This site asks a binder to cover nonpolar side chains spread over several helices while accommodating the serines, charged groups and exposed backbone between them. The target is an erythromycin biosynthesis protein CIII-like C-terminal domain-containing protein from Actinomycetes. All structures and binding effects described here are inferred by computation, not observed in experiments.

Target sequence: MLLVSLGSAYTRQAAFYRECVAAFGDLPGWHVVLQIGKYVDPGELGEIPANVEVHNWVPQLAILERADAFITHAGMGGSSEGLYCGVPMIAVPQGAEQPMNADRLVELGVARRLDMADATAGALRAALTELTADAEVARRVARLRDEVRAEGGTARAADLIEDALR

Starting minibinder, 81 residues: NKLKKTIKKLKKKARKKKTPKAKQILRLLDKLEKILNDPDFDDEDYYDEMDYIFEELRKVAGLDIDDQFVLFFFIIEYRAQ

The predicted pose of the binder on its target:
């Protein structure tokens, strides 16, 4: 299962979503959940193949617990949830901190970066195929998931905030 | 439940400091607490507001990129219940 989500702030990307439908529509063995935000109408994507679900909103964490790959804008939430669920990522950063998050995920060996301007159907399909065929990516993301969960989440975040208050 | 107790503890510490930085952290923790207690809050608004709150917490705390992933675990553990 593939989740595609650009978050919720900068989701006016109908051309990108059409490339995703072209890339992954009717792709054998894949079911695709495509989150398009609240500013794009599903009708703007043309006919939707049977293996693609299009939604304005999704329960992202619940989907990521079952996902085999995640195409993300690499926002803070999406990047962290991808790591927490042990899901290989394709990072498509748009701005703000997203390019830095994307580069860090690539440096950790759990993602490929693909800039929006280069995100054609062919490039998206190639990135997914290469990412999911790489057994080292699968091992690294599973190891990082286990390490991340062992850090104690809420307790670690509280310590960081407490330190800031000194 | 543990998250909510942790937030209350952190808010109490922030109130005692009374610095501009502590006041900013307190305001962000208040927003977070309101979201967690609001049964009617739209889930899509949760993503937007949570991303904002934790981005601002990272900036105020002067944290690096690896630490910012840790900050988001605050919410992920709550939502994974």
């Amino acid at each position: 299962m593939l989740l595609v989500s650009l978050g919720s702030a900068y989701t006016r990307q109908a051309a990108f979503y059409r490339e995703c439908v072209a890339a992954f529509g009717d792709l054998p063995g894949w079911h695709v959940v495509l989150q398009i935000g609240k500013y794009v109408d599903p009708g703007e994507l043309g006919e939707i193949p049977a293996n693609v679900e299009v939604h304005n909103w999704v329960p992202q964490l619940a989907i990521l617990e079952r996902a085999d790959a995640f195409i993300t804008h690499a926002g803070m939430g999406g990047s962290s949830e991808g790591l927490y669920c042990g899901v290989p990522m394709i990072a498509v950063p748009q701005g703000a901190e997203q390019p830095m998050n994307a580069d860090r995920l690539v440096e950790l060996g759990v993602a490929r970066r693909l800039d929006m301007a280069d995100a054609t159907a062919g490039a998206l399909r190639a990135a997914l195929t290469e990412l999911t065929a790489d057994a080292e990516v699968a091992r690294r993301v599973a190891r990082l998931r286990d390490e991340v969960r062992a850090e104690g989440g809420t307790a670690r975040a509280a310590d960081l905030i407490e330190d800031a208050l000194r | 439940n543990k998250l909510k107790k942790t937030i209350k503890k952190l808010k109490k510490k922030a109130r005692k400091k009374k610095t501009p930085k502590a006041k900013q952290i307190l305001r962000l923790l208040d927003k977070l607490e309101k979201i967690l207690n609001d049964p009617d809050f739209d889930d899509e608004d949760y993503y937007d507001e949570m991303d904002y709150i934790f981005e601002e917490l990272r900036k105020v705390a002067g944290l690096d990129i690896d630490d910012q992933f840790v900050l988001f675990f605050f919410i992920i553990e709550y939502r994974a219940q």

The binder has four helices. The first two meet the target's helix running from Gly153 to Leu165, the third reaches its Ser8 and Trp57, and the fourth lies between that helix and the target's Met76 to Tyr84. Each trial modifies the working design, meaning the best one so far.

The first trial, E44A/I76M, leaves predicted binding about the same and is not kept. The binder's Glu44 rests against the target's Lys38 and Trp57, whereas alanine makes a backbone hydrogen bond to the target's Ser8. Methionine at 76 retains isoleucine's contacts with target Leu61, Glu81 and Tyr84 but misses Ser80, suggesting that either nonpolar side chain can serve.

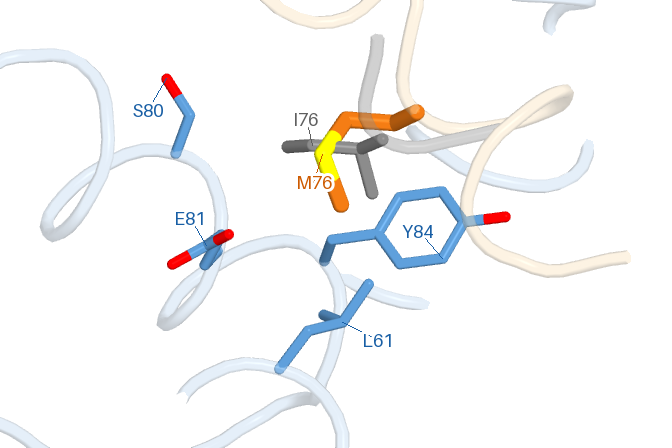
I76M beside target Leu61, Ser80, Glu81 and Tyr84, with the old side chain gray, the new one orange and target residues blue. The close-ups each come from a single predicted structure, whose polar contacts are dashed; the text counts only contacts that most of the models share.

D67E/V70A is predicted to bind more tightly and becomes the working design. Glutamate at 67 lies against target Leu160, as aspartate does. Alanine at 70 gives up valine's packing on target Arg156 and Leu160 and only grazes that helix. An unfavorable approach between binder Glu55 and target Glu97 disappears, but so do some favorable polar contacts, so the gain has no clear explanation.

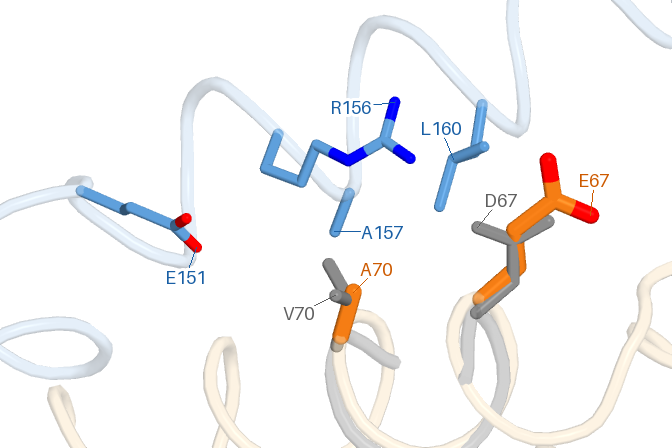
D67E and V70A with target Glu151, Arg156, Ala157 and Leu160.

With F69E/F73E, the modelled interaction gets far weaker, and both phenylalanines stay. The binder's Phe69 covers target Met76, Ser79, Ser80 and Leu83, while its Phe73 covers target Ser80, Leu83, Tyr84 and Val148. Glutamate at 69 merely brushes Met76, and glutamate at 73 keeps Val148 but sits near the target's like-charged Glu151. Lost packing and the cost of burying charge probably both contribute.

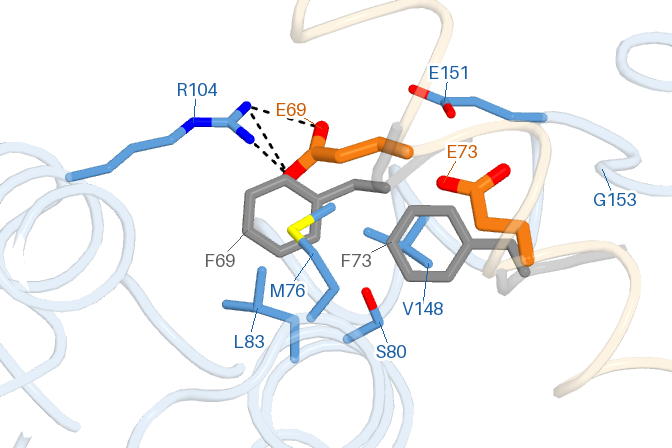
F69E and F73E among target Met76, Ser80, Leu83, Val148 and Glu151.

F69Y/E77L underperforms in silico by a wide margin and is dropped. Tyrosine at 69 preserves the ring's contacts and adds a hydrogen bond to target Asn101. Leucine at 77 still touches target Tyr84, but loses glutamate's packing on target Gly152 and Gly153 and its hydrogen bond to the Gly153 backbone. Carboxylates suit the free backbone amides at the start of a helix, so this loss is a plausible cause, although the tyrosine may also be costly.

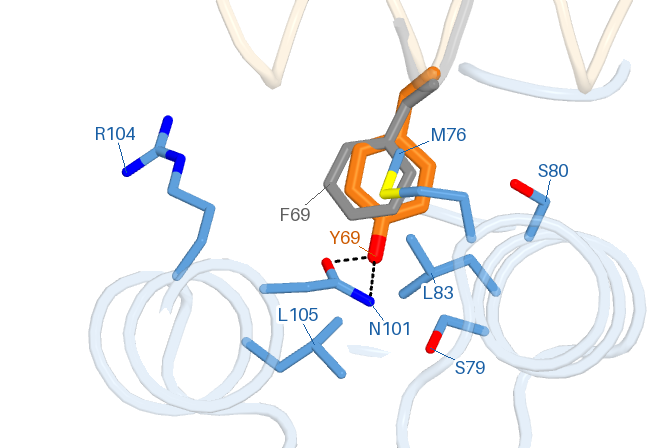
F69Y with target Met76, Ser79, Ser80, Leu83 and Asn101.

The single replacement K59D is predicted to strengthen binding and is carried forward. Neither lysine nor aspartate at this position in the third helix makes lasting contact with the target. Elsewhere, binder Gln68 and Glu77 gain hydrogen bonds to target Asn101 and Thr154, respectively, and binder Arg79 gains a salt bridge to target Glu81. The charge reversal seems to act indirectly, perhaps through how the helices settle.

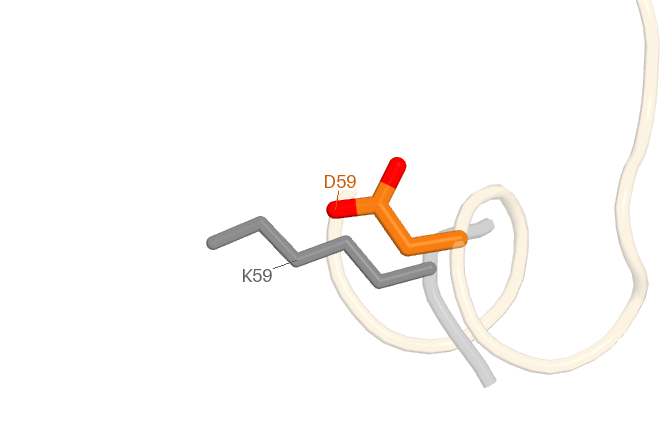
K59D, with no target residue close enough to be drawn.

L71D/F72N is predicted to bind far more weakly, so the working design stands. Before the change, binder Leu71 packs against target Ala157 and Ile161, and binder Phe72 against target Met76, Gly77 and Ser80. Afterward, neither new residue can be placed reliably. A charge and a small amide in the middle of the fourth helix's nonpolar face probably disrupt its fit, though their effects cannot be separated.

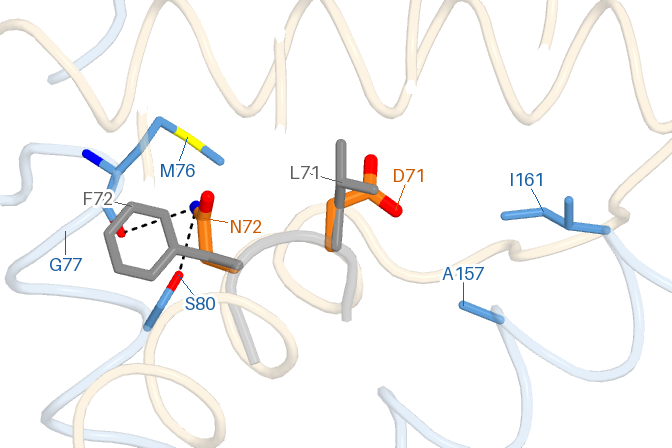
L71D and F72N with target Met76, Gly77, Ser80, Ala157 and Ile161.

L3F/A80L outperforms the working design in silico and takes its place. Phenylalanine at 3 settles against target Thr154, which leucine hardly reaches. Near the binder's other end, Ala80 only skims target Leu61 and Glu65, while leucine packs against both and against Tyr84. Each larger side chain appears to fill spare room at the edge of the interface, and either could account for the gain.

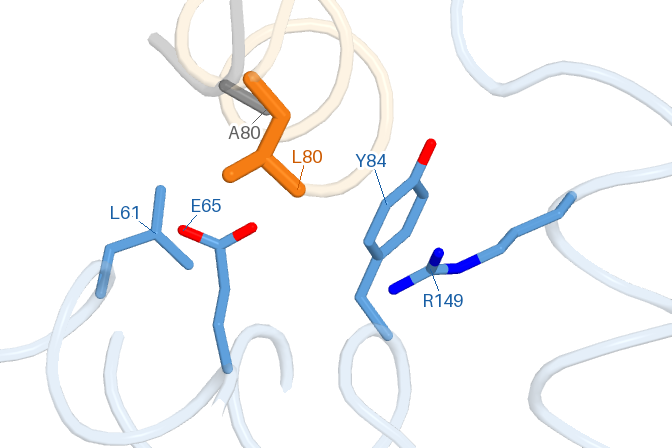
A80L with target Leu61, Glu65, Tyr84 and Arg149.

The modelled interaction gets stronger with F3Q/D64N, and both replacements are kept. Glutamine at 3 exchanges the ring's packing on target Thr154 for a hydrogen bond, a reasonable match for a polar partner. Binder position 64, in a loop, has no persistent target contact as either residue. Binder Glu67 also gains a salt bridge to target Arg156, so the benefit could come from the new polar contacts, the removed charge or both.

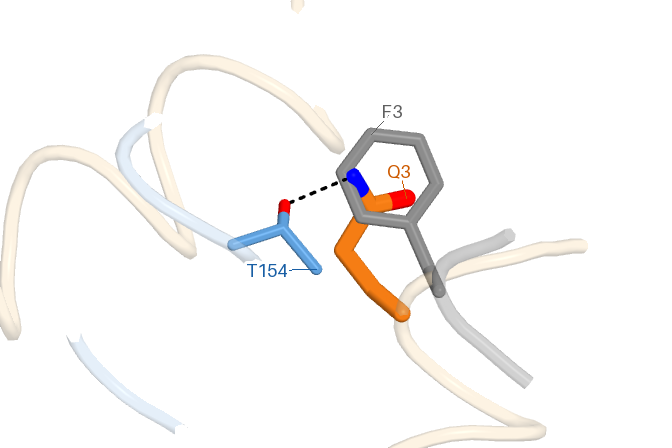
F3Q beside target Thr154.

K13Q/D48N makes little difference to predicted binding and is set aside. Glutamine at 13 still lies against target Glu162, with a hydrogen bond in place of lysine's salt bridge. Asparagine at 48 loses aspartate's hydrogen bond to target Ser8 and makes only glancing contact. Neither charge appears essential.

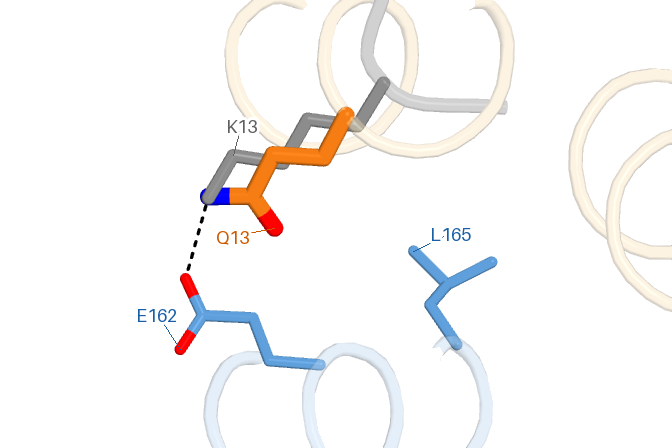
K13Q with target Glu162 and Leu165.

Y47I/F74M is about level with the working design by the score and is not adopted. The binder's Tyr47 packs against target Gly77 and Glu81 and hydrogen bonds to the latter, whereas isoleucine just grazes target Ser8. Methionine at 74 covers target Thr154 and Ala157, as phenylalanine does. The tyrosine's contacts may be worth little, unless the methionine offsets their loss.

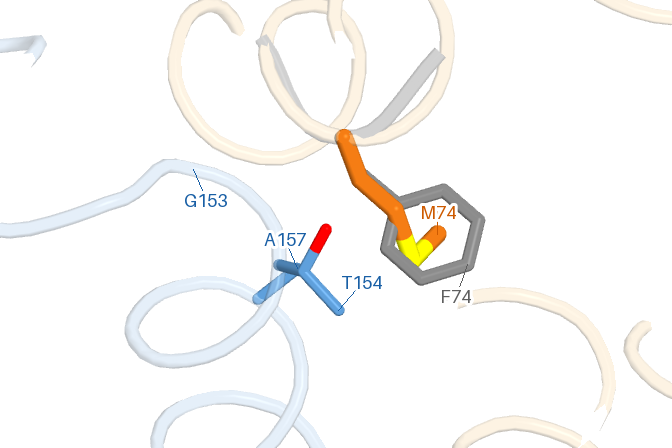
F74M with target Gly153, Thr154 and Ala157.

Q68K/F73I is inferior by the score and is discarded. Lysine at 68 keeps glutamine's contact with target Met76 and adds a hydrogen bond to Asn101. Isoleucine at 73 holds on to target Ser80, Tyr84 and Val148 but trades Leu83 for Gly153. Binder Phe69, Glu77 and Leu80 also lose some packing. A less snug fourth helix could explain the result, as could the new positive charge.

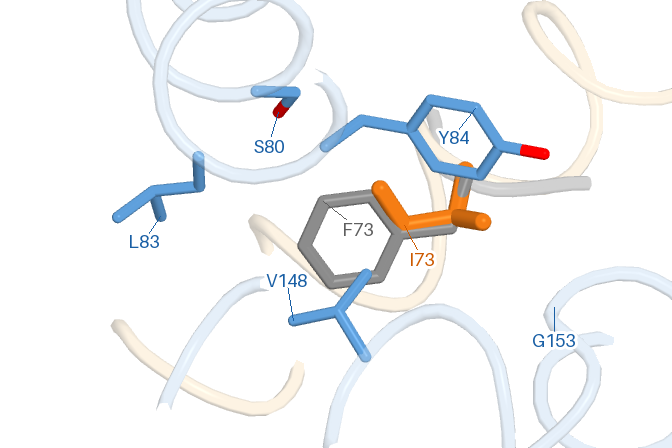
F73I among target Ser80, Leu83, Tyr84, Val148 and Gly153.

With Q68T/F72H, the modelled interaction is essentially unchanged, and the working design stays. Threonine at 68 touches target Met76, as glutamine does. Histidine at 72 retains phenylalanine's contacts with target Met76 and Ser80 but not Gly77. A smaller, more polar ring apparently does much the same job on this partly polar surface.

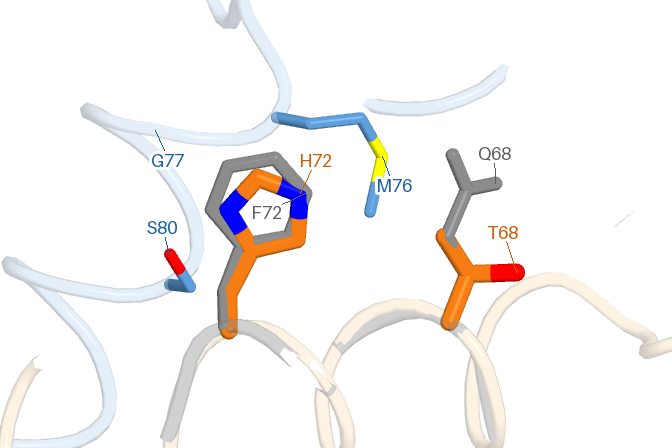
Q68T and F72H with target Met76, Gly77 and Ser80.

A22G/F73T performs about as well as the working design in silico and is not retained. Binder position 22 scarcely reaches target Leu165 as alanine or glycine. Threonine at 73 loses the ring's contacts with target Ser80, Leu83 and Val148, keeps Tyr84, and hydrogen bonds to the Gly153 backbone. That bond, along with new packing of binder Glu55 and Arg58 on target Met76, may compensate for the missing ring.

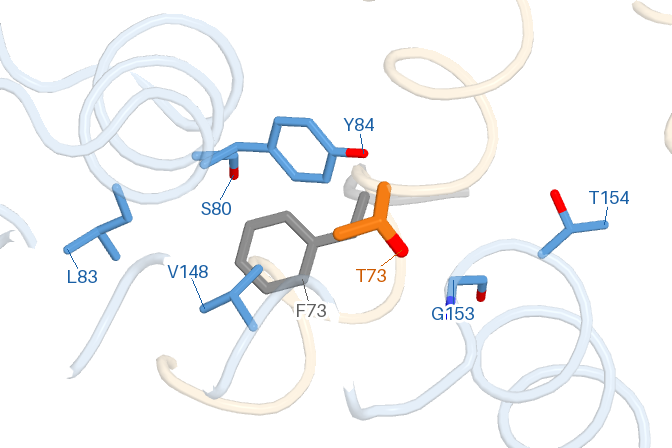
F73T with target Ser80, Leu83, Tyr84, Val148, Gly153 and Thr154.

Predicted binding holds steady with D66E/F72H, and neither replacement goes forward. Glutamate at 66 preserves aspartate's salt bridge to target Arg104, so this pairing seems to tolerate a longer side chain. Histidine at 72 again keeps target Met76 and Ser80 while losing Gly77, which supports it as a workable substitute for phenylalanine.

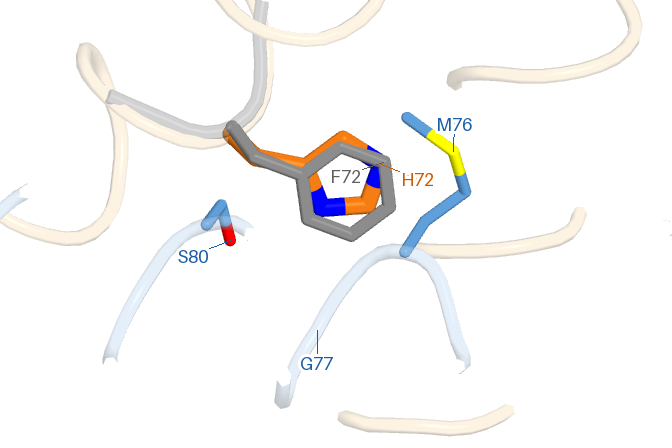
F72H beside target Met76, Gly77 and Ser80.

Y47I/Q81N is neither clearly superior nor inferior by the score and is left out. Isoleucine at 47 gives up tyrosine's contacts with target Gly77 and Glu81 and finds no lasting alternative. The binder's terminal residue, 81, has no stable target contact before or after. The tyrosine's hydrogen bond again looks dispensable, perhaps because water can satisfy the target's glutamate about as well.

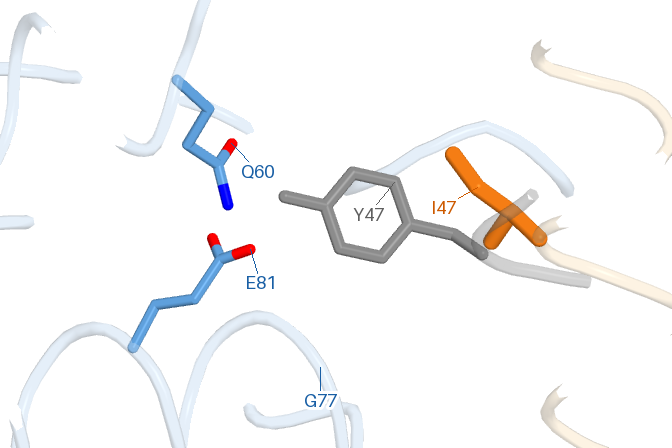
Y47I with target Gln60, Gly77 and Glu81.

F74M alone is predicted to bind about as tightly as the working design and is not kept. Methionine takes over phenylalanine's packing against target Thr154 and Ala157, while a few contacts shift elsewhere. Tested in isolation, the replacement suggests that a flexible nonpolar chain covers this patch as well as a ring does.

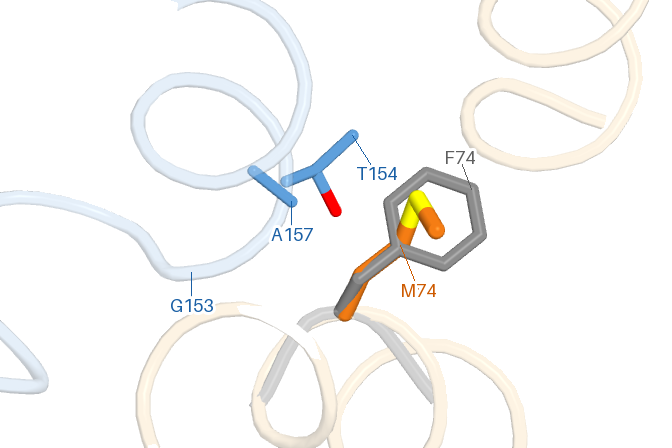
F74M beside target Gly153, Thr154 and Ala157.

The best design overall is the one produced by the F3Q/D64N trial. It carries L3Q/K59D/D64N/D67E/V70A/A80L relative to the start, is predicted to bind far more tightly, and has a confidently modelled interface.

Final sequence: NKQKKTIKKLKKKARKKKTPKAKQILRLLDKLEKILNDPDFDDEDYYDEMDYIFEELRDVAGLNIDEQFALFFFIIEYRLQ

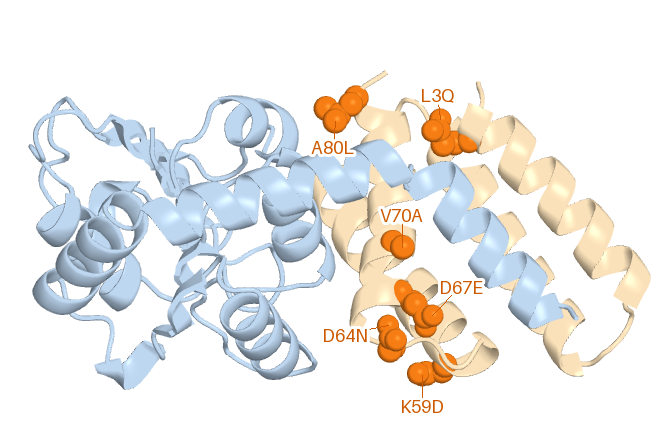
The final complex, with the target pale blue, the binder pale orange and side chains that differ from the start as orange spheres.

The predictions favor a binder whose fourth helix presents a broad nonpolar face. Binder Phe69, Phe72, Phe73 and Ile76 cover the target from Met76 to Tyr84, binder Leu71 and Phe74 meet target Ala157, and binder Leu80 extends the face over target Leu61 and Glu65. There is some latitude: methionine is tolerated at 74, and so, in paired replacements, are histidine at 72, threonine at 73 and methionine at 76.

Around that face, the favored design supplies matching polar groups. Binder Glu77 meets the backbone of target Gly153 and Thr154, binder Gln3 hydrogen bonds to Thr154, and acids at binder positions 66 and 67 pair with target Arg104 and Arg156. Aspartate at binder position 59 helps in the model without steady contact, while the binder's Ala70 and Asn64 are supported only as members of pairs. The original side chains at binder positions 13, 47 and 48 appear to matter less. The predictions most strongly disfavor combinations that put acids into the nonpolar face, at 69 and 73 or at 71 alongside asparagine at 72, and the one that joins tyrosine at 69 with loss of the carboxylate at 77.